Scientist: The target is the archaeal iron transporter FeoA: MTMESPRSIDRDCSDDSSVGSSVPVAFLKKGEYGKVVNISGKREIKTYLEGLGFIRGTSVRIINNDSSGHILEVKGSRIAIDDGMAMKIMVSL

The starting nanobody, numbered sequentially, is: EVQLVESGGGLVQPGGSLRLSCAASGRISSRGVMGWYRQAPGKGRELVAGISLSSGLKGYADSVKGRFTISRDNAKNTLYLQMNSLRPEDTAVYYCAFFERPRDGLPGSATDYWGQGTLVTVSS

Co-folded model of the target and the binder:
């Protein structure tokens, strides 16, 4: 499968996933969408953010983002998180 | 079709500097993100730095803040990563990436473009 390996190195055990196209949700501007791929960071942070609804496959929309933080819409709820957490929620575009 | 070609990797002593370049061919739309990712031996791939093409926002992994600077030269269609105060833990293959959001696509349907990678080794 030559088309799937422009990346000559498989990076972790979740290869072939959307990891190659994933970016932190912090990079999206107001009104843009992403689909959650994973949560980077420690297990405690993963558990916390997954508990808020940031589960693989879920759509997230940016309601507002500015220097004080991010307001995201996930599963119909609006959730405020800081920049550090927004850098850990990895989404595909 | 977009192609990305990295350069600038090499062997450097701790505390040293390197500048990575990523030359892009083809038209780079403003819908998406360009960035640098790295994969250290025995570890998964991680974001190092990125820039949103739709908003201009830049972001950095906590481990590189204050030491690395991402920038883009639109006239040359080139993405840069200036790496200062390098540490042995920065040793990795560094990849340039462009994730292009389709005009009318669903979330998660972006096209990804990757370079071949350039090795950075930080060792005495």
């Amino acid at each position: 499968m030559t088309m799937e390996s422009p990346r000559s190195i498989d990076r972790d055990c979740s290869d072939d996933s959307s990891v190659g196209s994933s970016v932190p949700v912090a990079f999206l501007k107001k009104g843009e969408y992403g689909k959650v791929v994973n949560i980077s960071g420690k297990r405690e942070i993963k558990t916390y953010l997954e508990g808020l609804g940031f589960i693989r496959g879920t759509s997230v929309r940016i309601i507002n983002n500015d220097s004080s933080g991010h307001i995201l819409e996930v599963k119909g709820s609006r959730i405020a998180i800081d920049d550090g957490m927004a850098m850990k929620i990895m989404v595909s575009l | 079709e977009v192609q990305l070609v990295e350069s600038g990797g090499g062997l450097v002593q701790p505390g040293g500097s390197l500048r990575l370049s990523c030359a892009a061919s083809g038209r780079i739309s403003s819908r998406g993100v360009m960035g640098w990712y790295r994969q250290a031996p025995g570890k998964g791939r991680e974001l190092v730095a990125g820039i949103s093409l739709s908003s201009g926002l830049k972001g950095y992994a906590d481990s590189v803040k204050g030491r690395f600077t991402i920038s883009r030269d639109n006239a040359k269609n080139t993405l840069y990563l200036q790496m200062n105060s390098l540490r042995p833990e920065d040793t990795a293959v560094y990849y340039c990436a462009f994730f292009e959001r389709p005009r009318d696509g669903l979330p998660g349907s972006a096209t990804d473009y990757w370079g071949q990678g350039t090795l950075v080794t930080v060792s005495s």

Colleague: Every structure and binding outcome here is predicted rather than measured.

Scientist: With that nanobody as the reference, does G59K+P107T+G108L sacrifice binding strength?

Colleague: Yes, predicted strength falls sharply, and no reliable pose emerges. In CDR3, P107 rests against target Y33 and G34, and G108 makes a backbone hydrogen bond to target L93. Replacing proline and glycine may reshape that loop, though G59K in CDR2 could also be responsible.

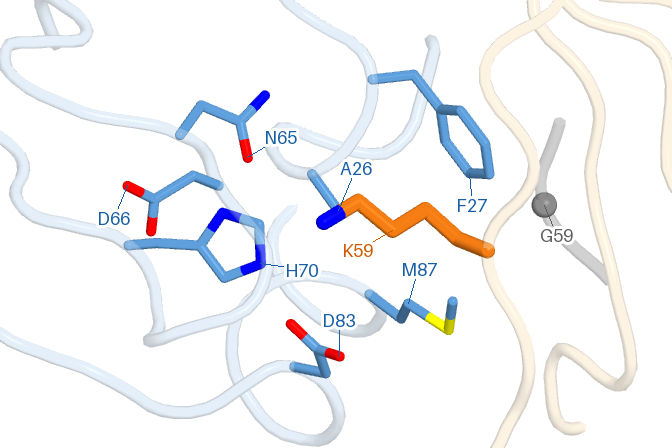
G59K near target F27 and M87, with the old side chain gray, the new one orange and target residues blue. Dashes in these pictures mark polar contacts in a single prediction; some don't hold up in repeat predictions, and the text doesn't count them.

Scientist: Would you keep V33Y+S109T+D112G or drop it?

Colleague: Drop it; predicted binding suffers. In CDR1, tyrosine replaces valine's contact with target V23 and F27 by reaching F27, L28, E32 and L93. But the pose shifts, and CDR2 loses contacts with target F27 and K29. In CDR3, T109 bonds to target L93 through its backbone, while G112 gives up target S21.

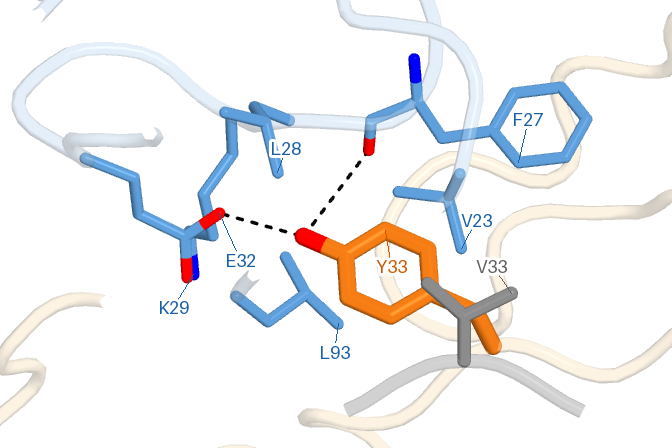
V33Y among target V23, F27, L28, E32 and L93.

Scientist: True or false: S54D+F99L+P107L would outperform the reference.

Colleague: False; it is predicted to do far worse, with no dependable pose. All three alter existing contacts: CDR2's S54 with target K29, and CDR3's F99 with target S21 and V23 and P107 with target Y33 and G34.

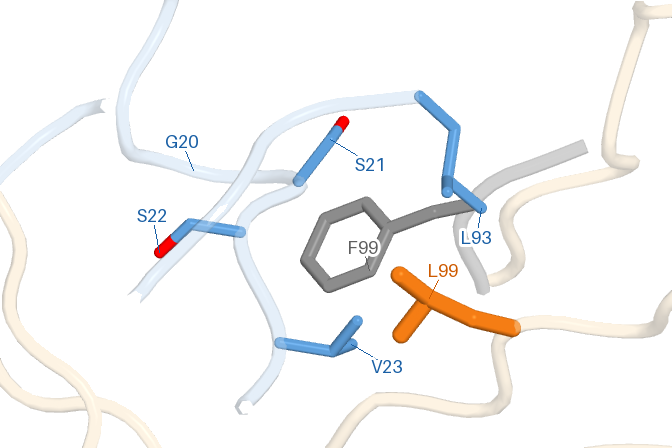
F99L beside target S21 and V23.

Scientist: How would L57R+F99I change engagement with the target?

Colleague: It strengthens predicted engagement and becomes the reference. In CDR2, L57 only grazes target A26, whereas arginine lies against target F27 and forms a salt bridge with D83. I99 keeps target S21 but loses V23, and binder R101 gains a salt bridge with target E32. The charge pairing may help, but neither substitution is isolated.

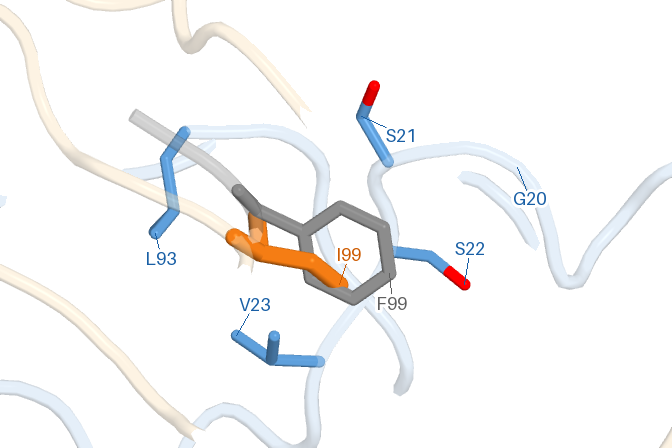
F99I beside target S21 and V23.

Scientist: Does G50Y+R101T cost binding strength?

Colleague: Yes, heavily, in the prediction, and no convincing pose remains. Threonine is probably too short to replace CDR3's R101, which spans target E32, Y33 and L93. Tyrosine may also crowd CDR2, where G50 skims target F27.

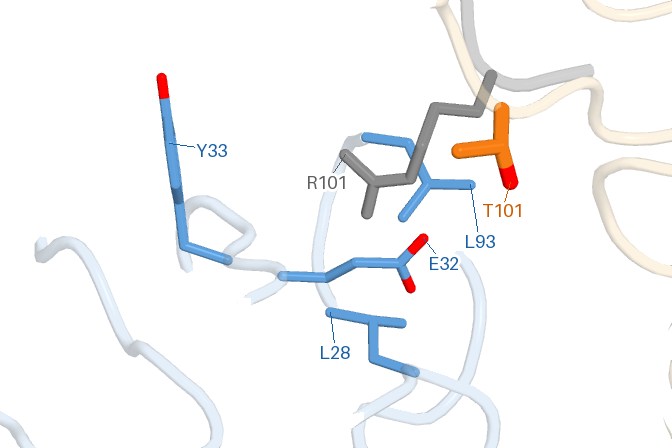
R101T near target E32, Y33 and L93, with the variant overlaid on the earlier pose.

Scientist: Keep or drop R101L+G108K?

Colleague: Drop it; predicted binding suffers badly, leaving no trustworthy pose. Leucine's side chain cannot pair with target E32 or hydrogen-bond to the target Y33 backbone, and lysine might distort the loop where G108 meets target L93.

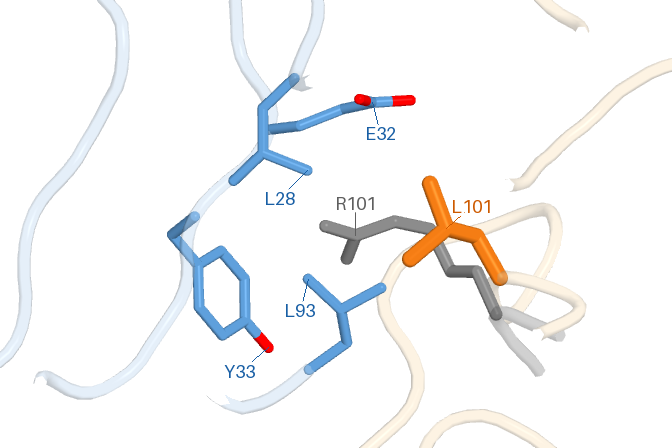
R101L near target E32, Y33 and L93.

Scientist: True or false: V33P+S54R+I99L would beat the reference.

Colleague: False; it is expected to fall far short, without a settled pose. Proline may disturb the backbone where V33 meets target V23 and F27, arginine brings positive charge near target K29, and leucine changes the shape facing target S21. Any could be responsible.

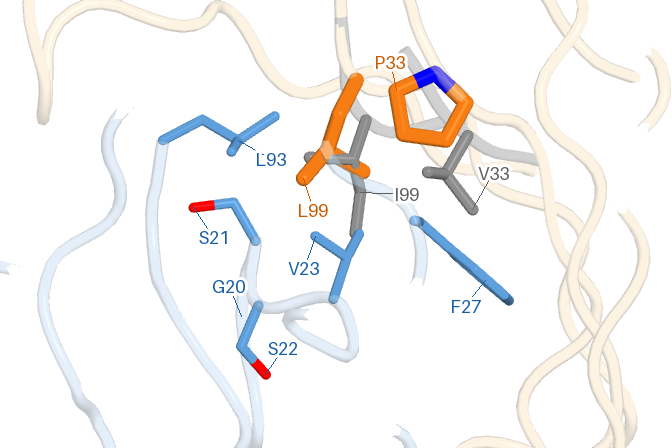
I99L and V33P near target S21, V23 and F27.

Scientist: What would I99Y do to engagement?

Colleague: It greatly weakens predicted engagement. Isoleucine contacts just target S21, while tyrosine adds S22, V23, S92 and L93 and hydrogen-bonds to the S21 and L93 backbones. Yet binder R57 loses target F27, and binder D112 loses its packing against S21. Since the starting phenylalanine is tolerated, accommodating the hydroxyl may be the problem.

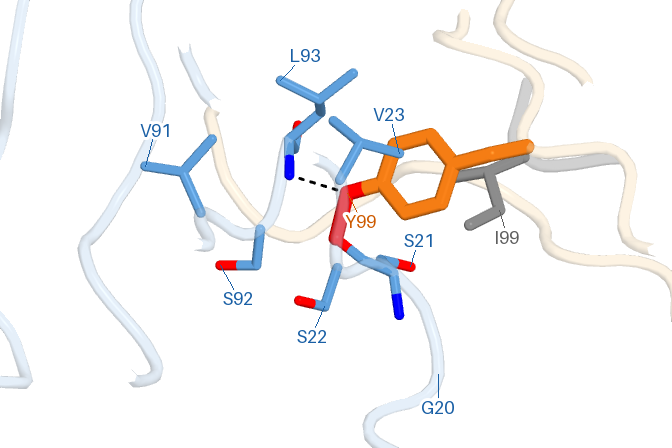
I99Y among target S21, S22, V23, S92 and L93.

Scientist: Does D112R sacrifice strength?

Colleague: No, predicted strength improves, and this becomes the reference. Both versions of this CDR3 residue touch and hydrogen-bond to target S21. The new contacts come from framework Y37, which now meets target G20 and S21 and bonds to the S21 backbone. Arginine may let the framework sit more snugly.

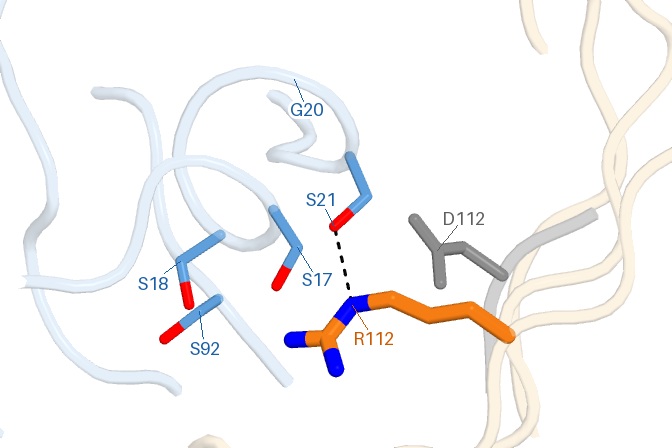
D112R near target S18, G20 and S21.

Scientist: Would you keep R101N?

Colleague: I would drop it; predicted binding suffers. Asparagine hydrogen-bonds to target E32 but loses arginine's contacts with target L93 and the Y33 backbone. The pose shifts, and binder R112 no longer nestles against target S21. The shorter side chain apparently cannot span this site.

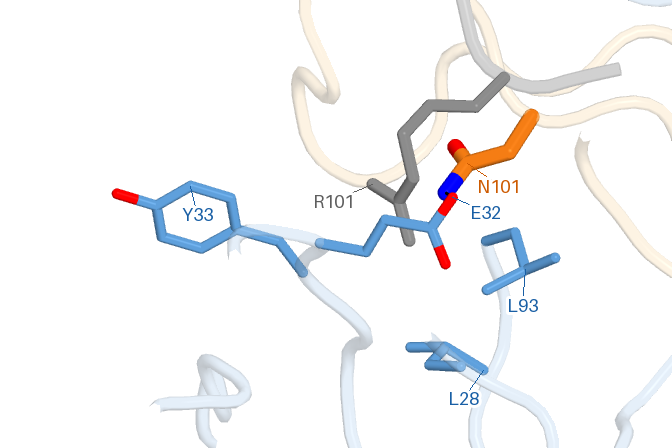
R101N near target E32, Y33 and L93.

Scientist: True or false: G32N+R57P+P102L would do better than the reference.

Colleague: False; the prediction is far worse, with no credible pose. Proline removes the charge that R57 pairs with target D83 and constrains the backbone. CDR1's G32 and CDR3's P102 only brush target L93, but replacing them could alter loop shape.

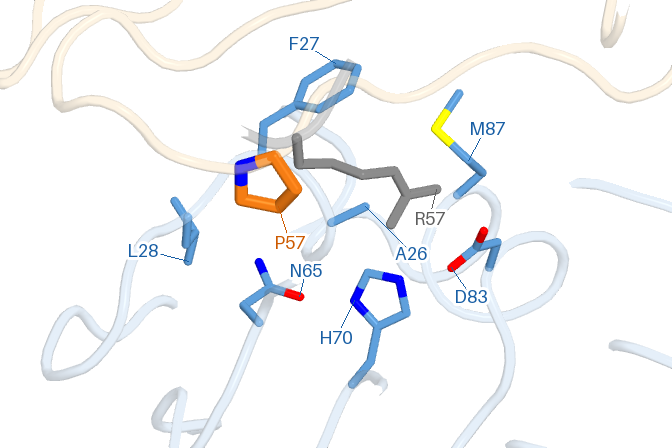
R57P near target F27 and D83.

Scientist: How would S54G+K58I+R101Q affect engagement?

Colleague: It weakens predicted engagement. Glutamine retains arginine's contacts with target E32, Y33 and L93, and the two CDR2 positions stay marginal. Binder I99 gains target L93, while R112 loses packing against target S21. Losing positive charge near target E32 may matter, but the contacts give no clear explanation.

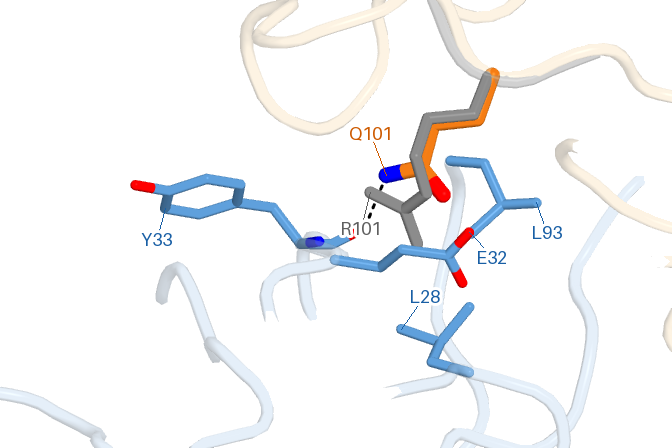
R101Q near target E32, Y33 and L93, with the old binder overlaid on the new pose.

Scientist: Does G32T+V33G+S55T give up strength?

Colleague: Yes, a great deal, by prediction, and the pose becomes unreliable. Glycine removes V33's hydrophobic contact with target V23 and F27, a plausible cause. G32 and CDR2's S55 have only glancing contacts, though their replacements may contribute.

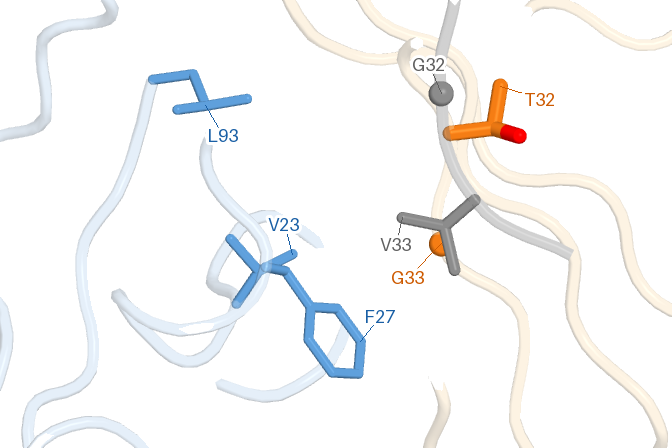
V33G and G32T near target V23, F27 and L93.

Scientist: Keep or drop S52A+D104R+G105S?

Colleague: Either way; predicted binding hardly shifts, so the reference stands. In CDR2, alanine stays against target F27 without serine's hydrogen bond to its backbone, suggesting that bond is dispensable. Neither new CDR3 residue holds a lasting contact, though binder S109 gains a backbone bond to target L93.

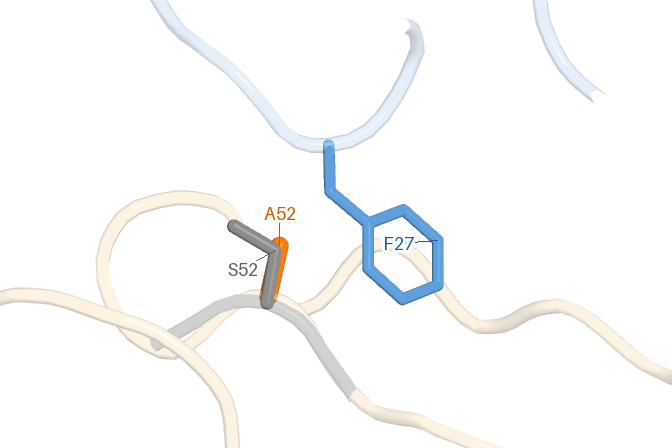
S52A beside target F27, with the old binder overlaid on the new pose.

Scientist: True or false: G50D would outperform the reference.

Colleague: False; it is predicted to do far worse, with no reliable pose. G50 lies close to target F27, so there may be little room for a side chain, especially a charged one beside an aromatic ring. Crowding would also fit the G50Y round.

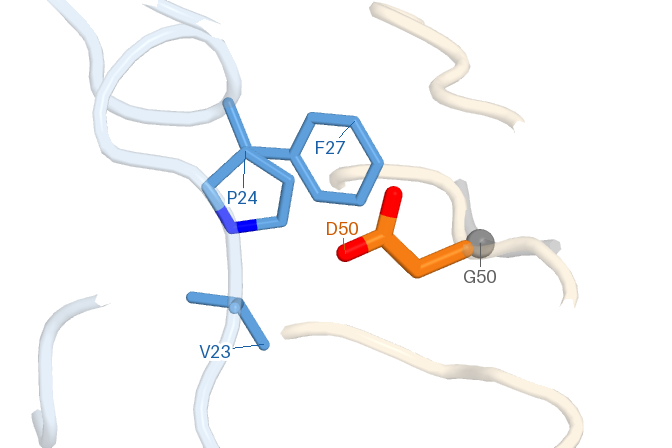
G50D near target V23, P24 and F27, with the variant overlaid on the earlier pose.

Scientist: How would I51R+R57Y+R101K change engagement?

Colleague: It weakens predicted engagement. Y57 touches target A26, F27 and D83 but loses the salt bridge. K101 pairs with target E32 but gives up Y33 and L93, and CDR2's position 51 stays peripheral. Despite gains elsewhere, binder Y37 loses its bond to the target S21 backbone. Either arginine's removal could matter.

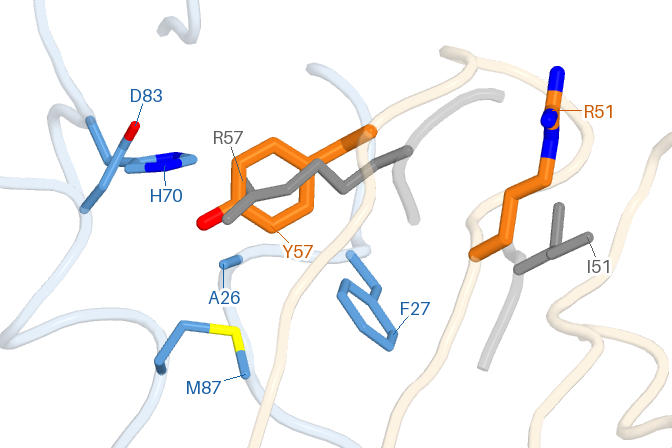
R57Y and I51R near target A26, F27 and D83.

Scientist: Does S52A+S55W+D104R sacrifice strength?

Colleague: No, predicted strength improves, making this the reference. S55 only grazes target F27, whereas tryptophan's broad ring covers F27 and K29, and the residue hydrogen-bonds to the F27 backbone. A52 again trades away serine's bond there, and R104 makes no lasting contact. Those two are neutral alongside G105S, so tryptophan is the likeliest contributor.

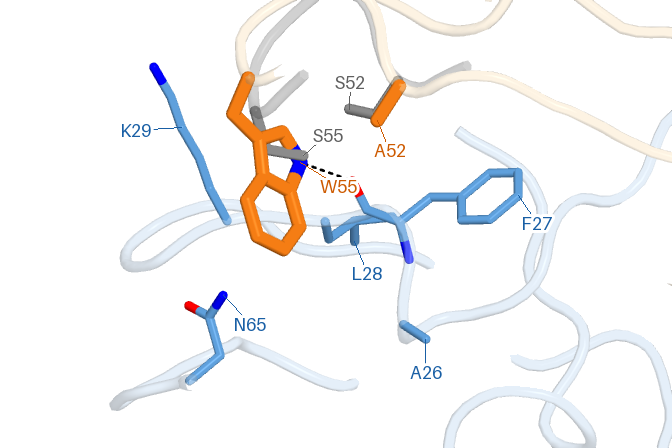
S55W and S52A near target F27 and K29.

Scientist: Would you keep S30G+K58T?

Colleague: Either way; predicted binding is about the same, and the reference stays. CDR1's position 30 has no stable target contact, and position 58 only skims target F27, before and after.

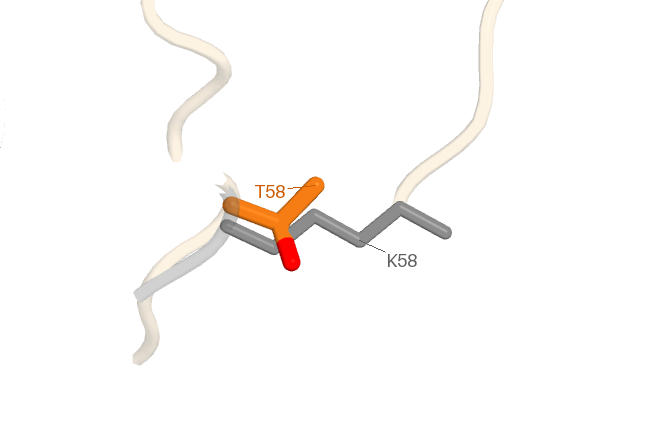
K58T, with no target residue close enough to be drawn.

Scientist: Which design comes out best overall?

Colleague: The one carrying S52A+S55W+L57R+F99I+D104R+D112R. It has a confidently modelled interface and is predicted to bind far better than the start: EVQLVESGGGLVQPGGSLRLSCAASGRISSRGVMGWYRQAPGKGRELVAGIALSWGRKGYADSVKGRFTISRDNAKNTLYLQMNSLRPEDTAVYYCAFIERPRRGLPGSATRYWGQGTLVTVSS

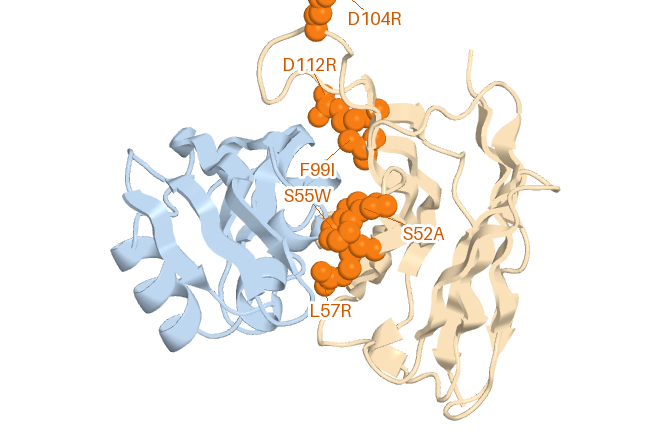
The final complex, with the target pale blue, the binder pale orange and side chains differing from the start as orange spheres.

Scientist: What does this target want from a binder?

Colleague: The predictions favor surrounding target F27 with small nonpolar side chains at binder positions 33 and 52, tryptophan at 55, and arginine at 57, which also pairs with target D83. Target G20 through P24 meet binder I99 and R112 and framework Y37, R45, L47 and W114, while framework D62 pairs with target K88. Around target Y33 and L93, they favor R101's long, hydrogen-bonding side chain and an intact P107–G108 segment, with A110 against L93.

They disfavor aspartate at 50, tyrosine at 99 and asparagine at 101, each tried alone. Other replacements at 33, 50, 101, 107 and 108 fare poorly too, but only in combinations, so that warning is less certain. Extra contacts at one position are no guarantee of better predicted binding when the rest of the interface loses its fit.